Q: The target is an archaeal BFD-like [2Fe-2S]-binding domain-containing protein.

Target sequence: MTSTVKVNMRVCDKKCRITATHKENGDLIEIVSDCSKLQKMGEDLKEVSSDDIMDVYHSRIMSPEVRGNVCFECLAVPAVFNAAWLEEGMISKNLARKSGSNSVEFDEL

Starting nanobody: QLQLVESGGGLVQAGGSMRLSCAASRNIIDYVMGWHRQAPGKQRELVAKIIDDRISYADSVKGRFTISRDNTKNTVYLQMNSLKVEDTAVYYCAAFDPTIGYAYWGQGTQVTVSS

The two are predicted to dock like this:
């Protein structure tokens, strides 16, 4: 089984697809993107452990070594958590399907 | 703050059975409840987890361990059958809150399986 999320960054016009595949004690991670920063992150993050997804504040996903120079505003970093949480049943698949997506929208400019 | 207290651990012979309990200080209905274990010199690993009625197990314990929850008692259980020496570890209860991406942990209970 696998779970996939997509990221569409309108400001920089970059897209990303993140796939989490269940494995013993964690997930395999695949990041496919036309953003070179996310491609680099994907080379450094091939898998995550259960600990990596159960504590965002101490996760390797959030570490300088893994994030590198990925933009702070980029939604791809939280999307890694979402893909893994979805695959591991740590968030509701029914709610995800019903909601479709999350967004940050510029408003009243 | 959610507090978790494990109980039921101890010494048991290989092939035996043991039941662990995890009492929560508050309602657990909205948490992903789980049991993890850490053997000496090893990383802590997931054993079993339950969210709503969906249950999953580590491959090493499938068919031998059963997780269950009683929301009216704010308690989660781990029934461990056909215990092996390799099951020796400190067992931790965890409550993962998906809204903040963080798990609350108990202090752990020692399970020792002797041959």
């Amino acid at each position: 089984m696998t779970s996939t999320v997509k990221v569409n960054m309108r400001v920089c016009d970059k897209k990303c697809r993140i796939t989490a595949t269940h494995k013993e004690n964690g997930d395999l991670i695949e990041i496919v993107s036309d953003c070179s920063k996310l491609q680099k992150m994907g080379e450094d993050l091939k898998e995550v452990s259960s600990d990596d997804i159960m504590d965002v504040y101490h996760s390797r996903i959030m570490s300088p070594e893994v994030r590198g120079n990925v933009c702070f505003e980029c939604l791809a970093v939280p999307a890694v958590f979402n893909a893994a949480w979805l695959e591991e049943g740590m968030i509701s698949k029914n709610l995800a399907r019903k909601s479709g997506s999350n967004s940050v929208e510029f408003d009243e400019l | 703050q959610l507090q978790l207290v494990e109980s039921g651990g101890g010494l048991v012979q290989a092939g035996g059975s043991m039941r662990l309990s995890c009492a929560a200080s508050r309602n657990i209905i909205d948490y992903v409840m789980g049991w993890h274990r850490q053997a000496p010199g090893k990383q802590r690993e997931l054993v079993a987890k339950i969210i709503d009625d969906r249950i999953s197990y580590a491959d090493s314990v499938k068919g031998r361990f059963t997780i269950s929850r009683d929301n009216t008692k704010n308690t989660v259980y781990l029934q461990m059958n056909s215990l092996k020496v390799e099951d020796t570890a400190v067992y931790y209860c965890a409550a993962f809150d998906p809204t903040i991406g963080y798990a609350y942990w108990g202090q752990g209970t020692q399970v020792t399986v002797s041959s």

A: All structures and binding outcomes here are computed rather than measured.

Q: Numbering each chain sequentially, does p.Phe96Val + p.Gly101Phe, in the nanobody's CDR3, make a better or a worse binder?

A: The starting design, our first parent, has no reliable modelled placement, so its contacts are unknown. The mutant is predicted to be worse. It cannot be placed reliably either, and neither edit can be blamed alone.

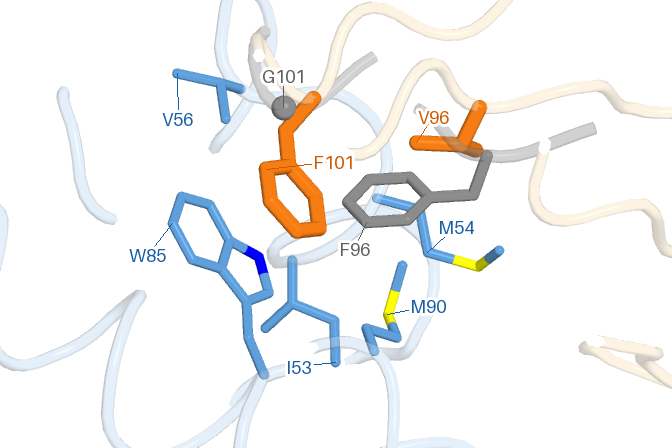
The p.Phe96Val + p.Gly101Phe sites, with old side chains gray, new ones orange, and target Ile53, Met54, Val56, Trp85 and Met90 blue. In every panel, a dashed line is a polar contact in that particular model; the discussion ignores those that don't recur across predictions.

Q: Would p.Tyr102Asp, also in CDR3, hurt the binder's grip?

A: Yes, it is predicted to weaken binding. A short acid replaces an aromatic ring, but there are no trustworthy contacts to explain the loss.

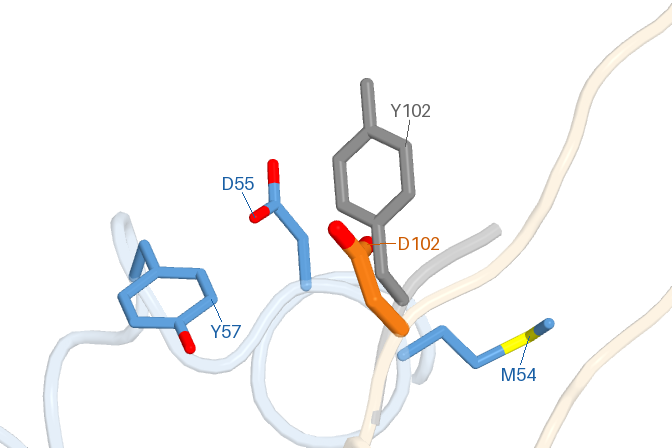
The p.Tyr102Asp site with target Met54, Asp55 and Tyr57.

Q: Does p.Ala103Gln, next door, hurt or help?

A: It hurts predicted binding. The placement remains uncertain, though this position may prefer a small side chain.

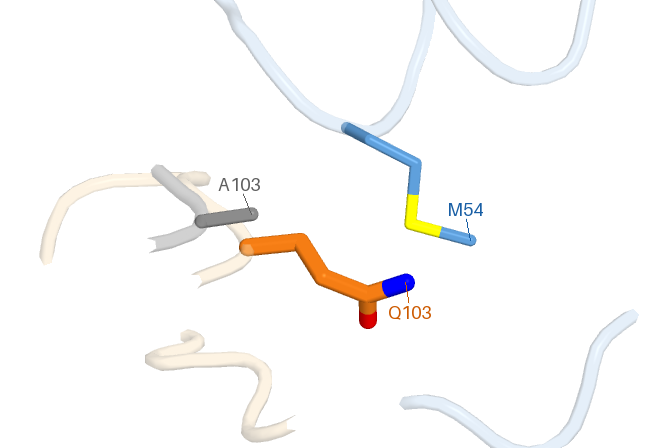
The p.Ala103Gln site with target Met54.

Q: Which way does affinity move with p.Ala94Lys + p.Tyr102Phe in CDR3?

A: Downward, in the prediction. One edit adds a charge and the other removes a hydroxyl, and their effects cannot be separated.

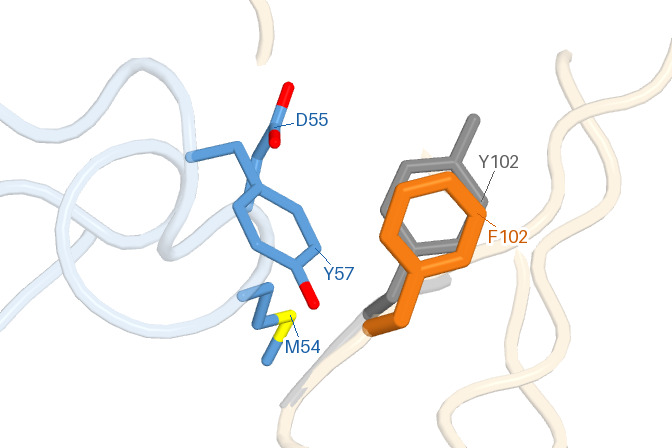
The p.Tyr102Phe site with target Met54, Asp55 and Tyr57.

Q: Were CDR3 to carry p.Ile100Asn + p.Tyr102Lys, how would the binder fare?

A: Likely worse than the parent. Both edits make the loop more polar, but the modelled complex is too uncertain to supply a reason.

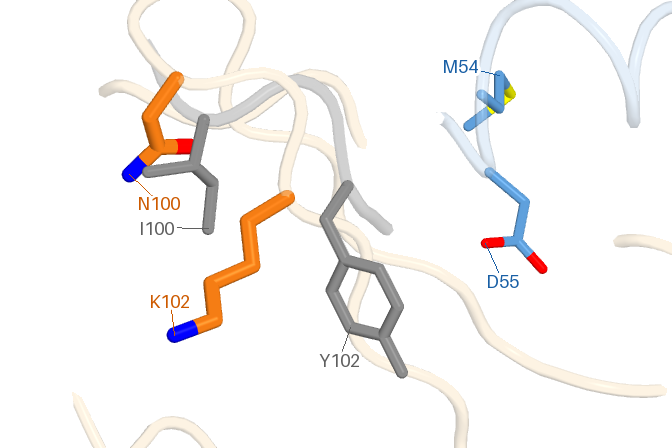
The p.Ile100Asn + p.Tyr102Lys sites with target Met54 and Asp55.

Q: Does p.Tyr102Trp tend to improve or spoil binding?

A: It is predicted to spoil it, so the starting design remains the parent. Contacts are still unresolved, but an aromatic ring alone seems insufficient to replace this tyrosine.

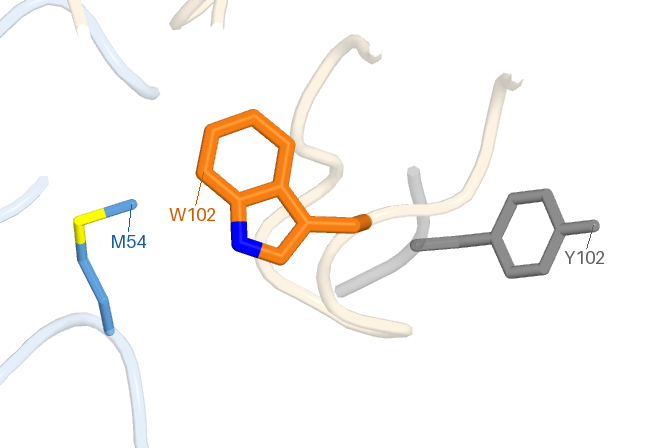
The p.Tyr102Trp site with target Met54, the old binder laid onto the new pose.

Q: Does p.Ile51Phe, in CDR2, give a better or a worse binder?

A: A better one, by prediction, and it becomes the parent. The complex now has a credible arrangement, with binder Phe51 against target Ile91. The larger ring plausibly supplies a hydrophobic anchor on that target loop.

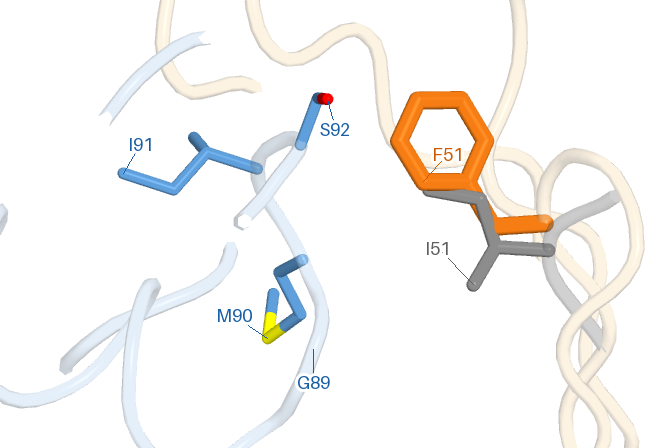
The p.Ile51Phe site with target Gly89, Met90, Ile91 and Ser92.

Q: Binder Ala103 rests against target Met54, and their backbones share a hydrogen bond. Would p.Ala103Leu hurt the grip?

A: Yes, predicted binding weakens greatly. The binder loses its reliable placement. As with glutamine, the extra bulk may not fit where the backbones come so close.

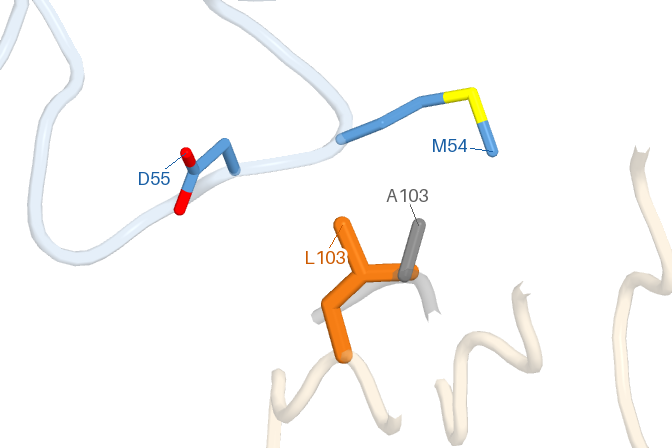
The p.Ala103Leu site with target Met54 and Asp55.

Q: Pro98 in CDR3 only grazes target Trp85, Met90 and Ile91. Does p.Pro98Ala hurt or help?

A: It helps predicted binding and joins the parent. Ala98 settles against target Trp85 and binder Phe51 gains contact with target Met90, although binder Ala103 loses its packing against target Met54. Removing proline's constraint may let the loop fit this hydrophobic patch better.

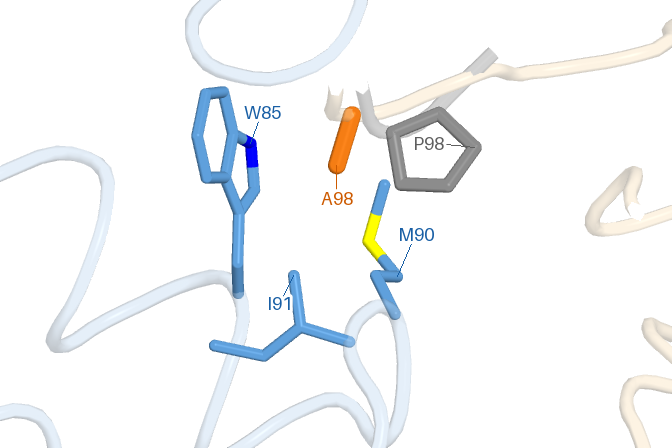
The p.Pro98Ala site with target Trp85, Met90 and Ile91.

Q: Binder Phe96 nestles against target Met54, Trp85 and Met90. Which way does affinity move with p.Phe96Ile?

A: Sharply downward, as computed. No dependable arrangement remains. A smaller, branched side chain probably cannot span those residues as the ring does, which also fits the earlier mutant containing valine here.

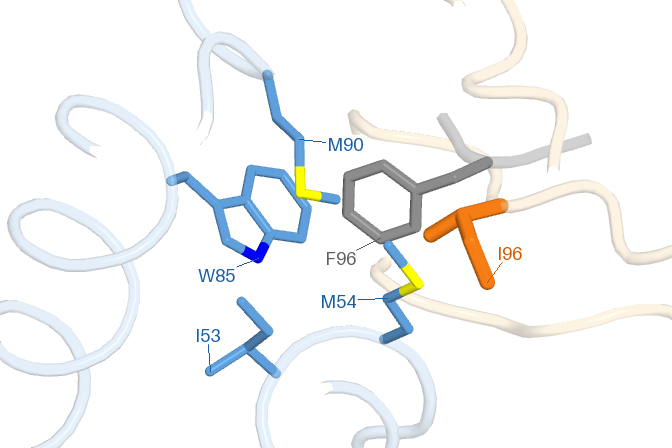
The p.Phe96Ile site with target Ile53, Met54, Trp85 and Met90.

Q: Binder Ala103 retains its backbone hydrogen bond to target Met54. How would p.Ala103Arg fare?

A: Likely far worse than the parent. Arg103 forms a salt bridge with target Asp51 and leans on Met54, while binder Lys49 gains contact with target Met54 and Met90. However, binder His36 loses its contact with target Met54, binder Arg44 its salt bridge to Asp51, and binder Leu46 its backbone hydrogen bond to Asn25. A large residue here seems to displace the framework, costing more than it gains.

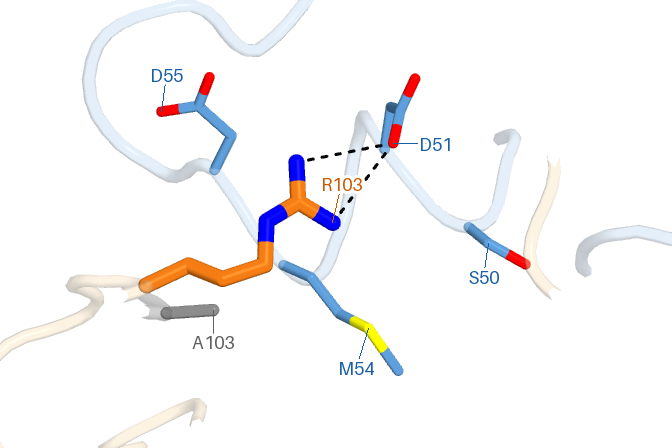
The p.Ala103Arg site with target Ser50, Asp51, Met54 and Asp55.

Q: Arg54 in CDR2 lies near target Lys93, also positive, and binder Gly101 hydrogen-bonds with target Val56, backbone to backbone. Would p.Arg54Ser + p.Gly101Val hurt the grip?

A: Yes, binding is predicted to be much weaker. The binder can no longer be placed with confidence. Losing glycine may disrupt the backbone pairing and outweigh any relief of repulsion, but neither edit is tested alone.

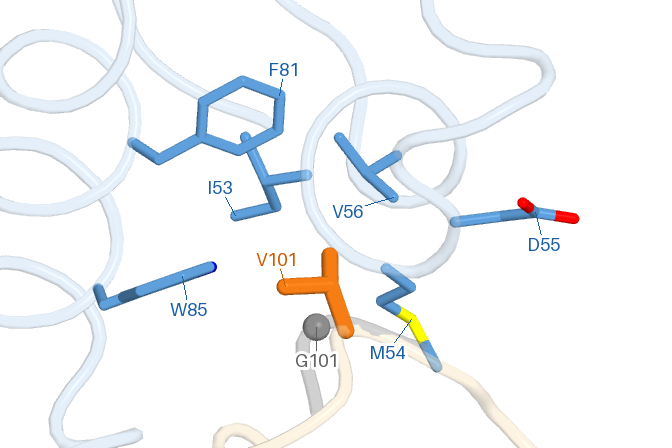
The p.Gly101Val site with target Ile53, Met54, Asp55, Val56, Phe81 and Trp85.

Q: Binder Tyr102 lies against target Asp55 and Tyr57. Does p.Tyr102Asn tend to improve or spoil binding?

A: It is expected to spoil it. Asn102 keeps the Asp55 contact but loses Tyr57. Given the earlier replacements, tyrosine's particular size and shape may suit this target loop.

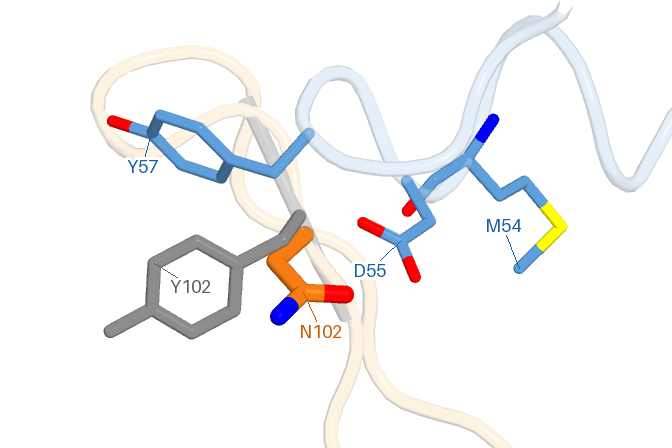
The p.Tyr102Asn site with target Met54, Asp55 and Tyr57.

Q: Val32 in CDR1 touches target Met90, and binder Arg54 still sits near target Lys93. Is the binder better or worse with p.Val32Leu + p.Arg54Phe?

A: Worse, according to the prediction. Leu32 still touches Met90, Phe54 finds no steady partner, and binder Lys49 stops packing against target Glu88. That loss may contribute, though it cannot be assigned to either edit.

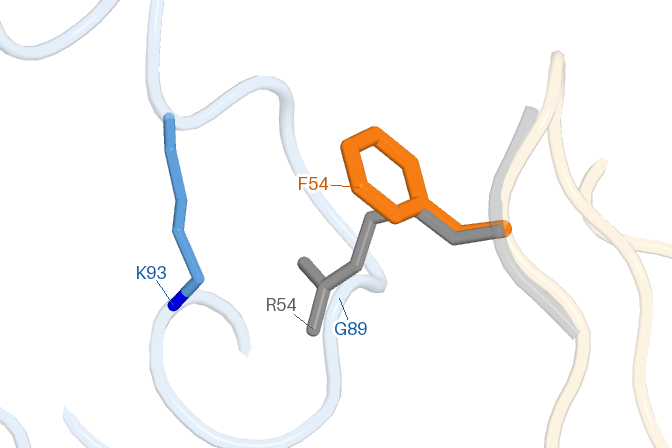
The p.Arg54Phe site with target Gly89 and Lys93.

Q: Neither Asp52 in CDR2 nor Asp97 in CDR3 consistently touches the target. Would p.Asp52Glu + p.Asp97Ser hurt the grip?

A: No, it is predicted to improve it, and both edits enter the parent. Glu52 touches and hydrogen-bonds to target Ser92, while Ser97 has no lasting contact. Glutamate's extra reach is a plausible reason, but a contribution from Ser97 cannot be excluded.

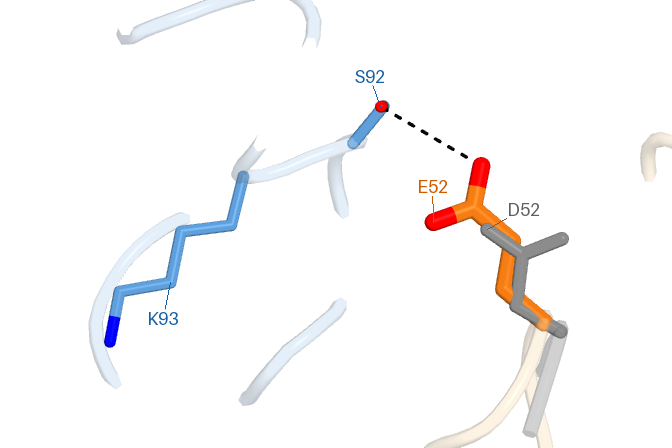
The p.Asp52Glu site with target Ser92 and Lys93.

Q: Ala58 in CDR2 just brushes target Glu24. Does p.Ala58Asn hurt or help?

A: Neither: predicted binding is comparable, and the parent stays. Asn58 skims target Glu24 and Asn25. Binder Asp59 gains contact with Glu24, while binder Glu45 is no longer near that like charge. These shifts may be too minor to matter, or may cancel.

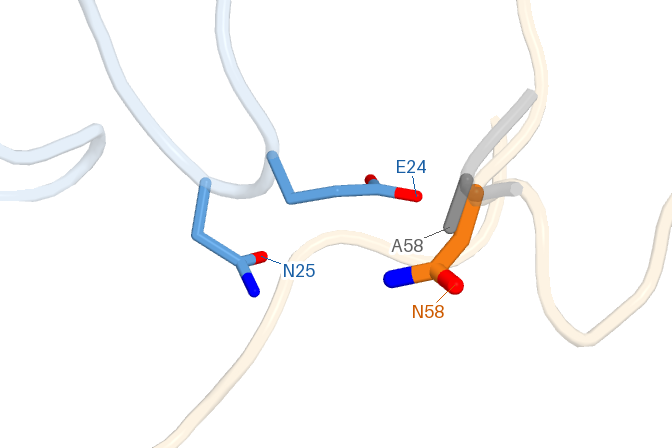
The p.Ala58Asn site with target Glu24 and Asn25.

Q: Which design comes out best overall?

A: The one carrying p.Ile51Phe + p.Asp52Glu + p.Asp97Ser + p.Pro98Ala. It is predicted to bind far better than the start, with moderate confidence in its modelled interface.

Its sequence: QLQLVESGGGLVQAGGSMRLSCAASRNIIDYVMGWHRQAPGKQRELVAKIFEDRISYADSVKGRFTISRDNTKNTVYLQMNSLKVEDTAVYYCAAFSATIGYAYWGQGTQVTVSS

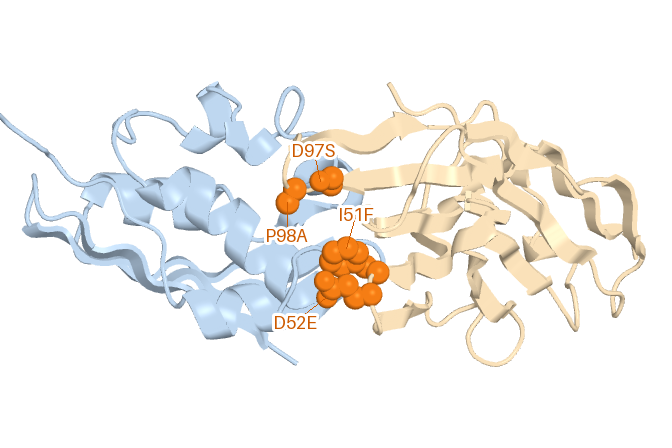
The whole final complex, with the target pale blue, the binder pale orange and side chains that differ from the start as orange spheres.

Q: What does this target want from a binder?

A: The predictions favor hydrophobic cover for target Met54, Trp85, Met90 and Ile91. On the binder, that means aromatic rings at Phe51 and Phe96 and a small Ala98, supported by Val32, His36 and Trp105.

They also favor backbone pairing of binder Gly101 and Ala103 with target Val56 and Met54, respectively. Between them, binder Tyr102 lies against target Asp55 and Tyr57. Polar links complete the interface: binder Glu52 to target Ser92, binder Lys49 in a salt bridge with target Glu88, and the backbone of binder Leu46 to target Asn25.

The changes to avoid in the binder are enlarging Ala103, trading Phe96 for a smaller branched residue, and replacing Tyr102. Bulk at Gly101 also looks unfavorable, although that evidence comes only from paired edits. A new salt bridge is not favored when it comes at the expense of existing framework contacts.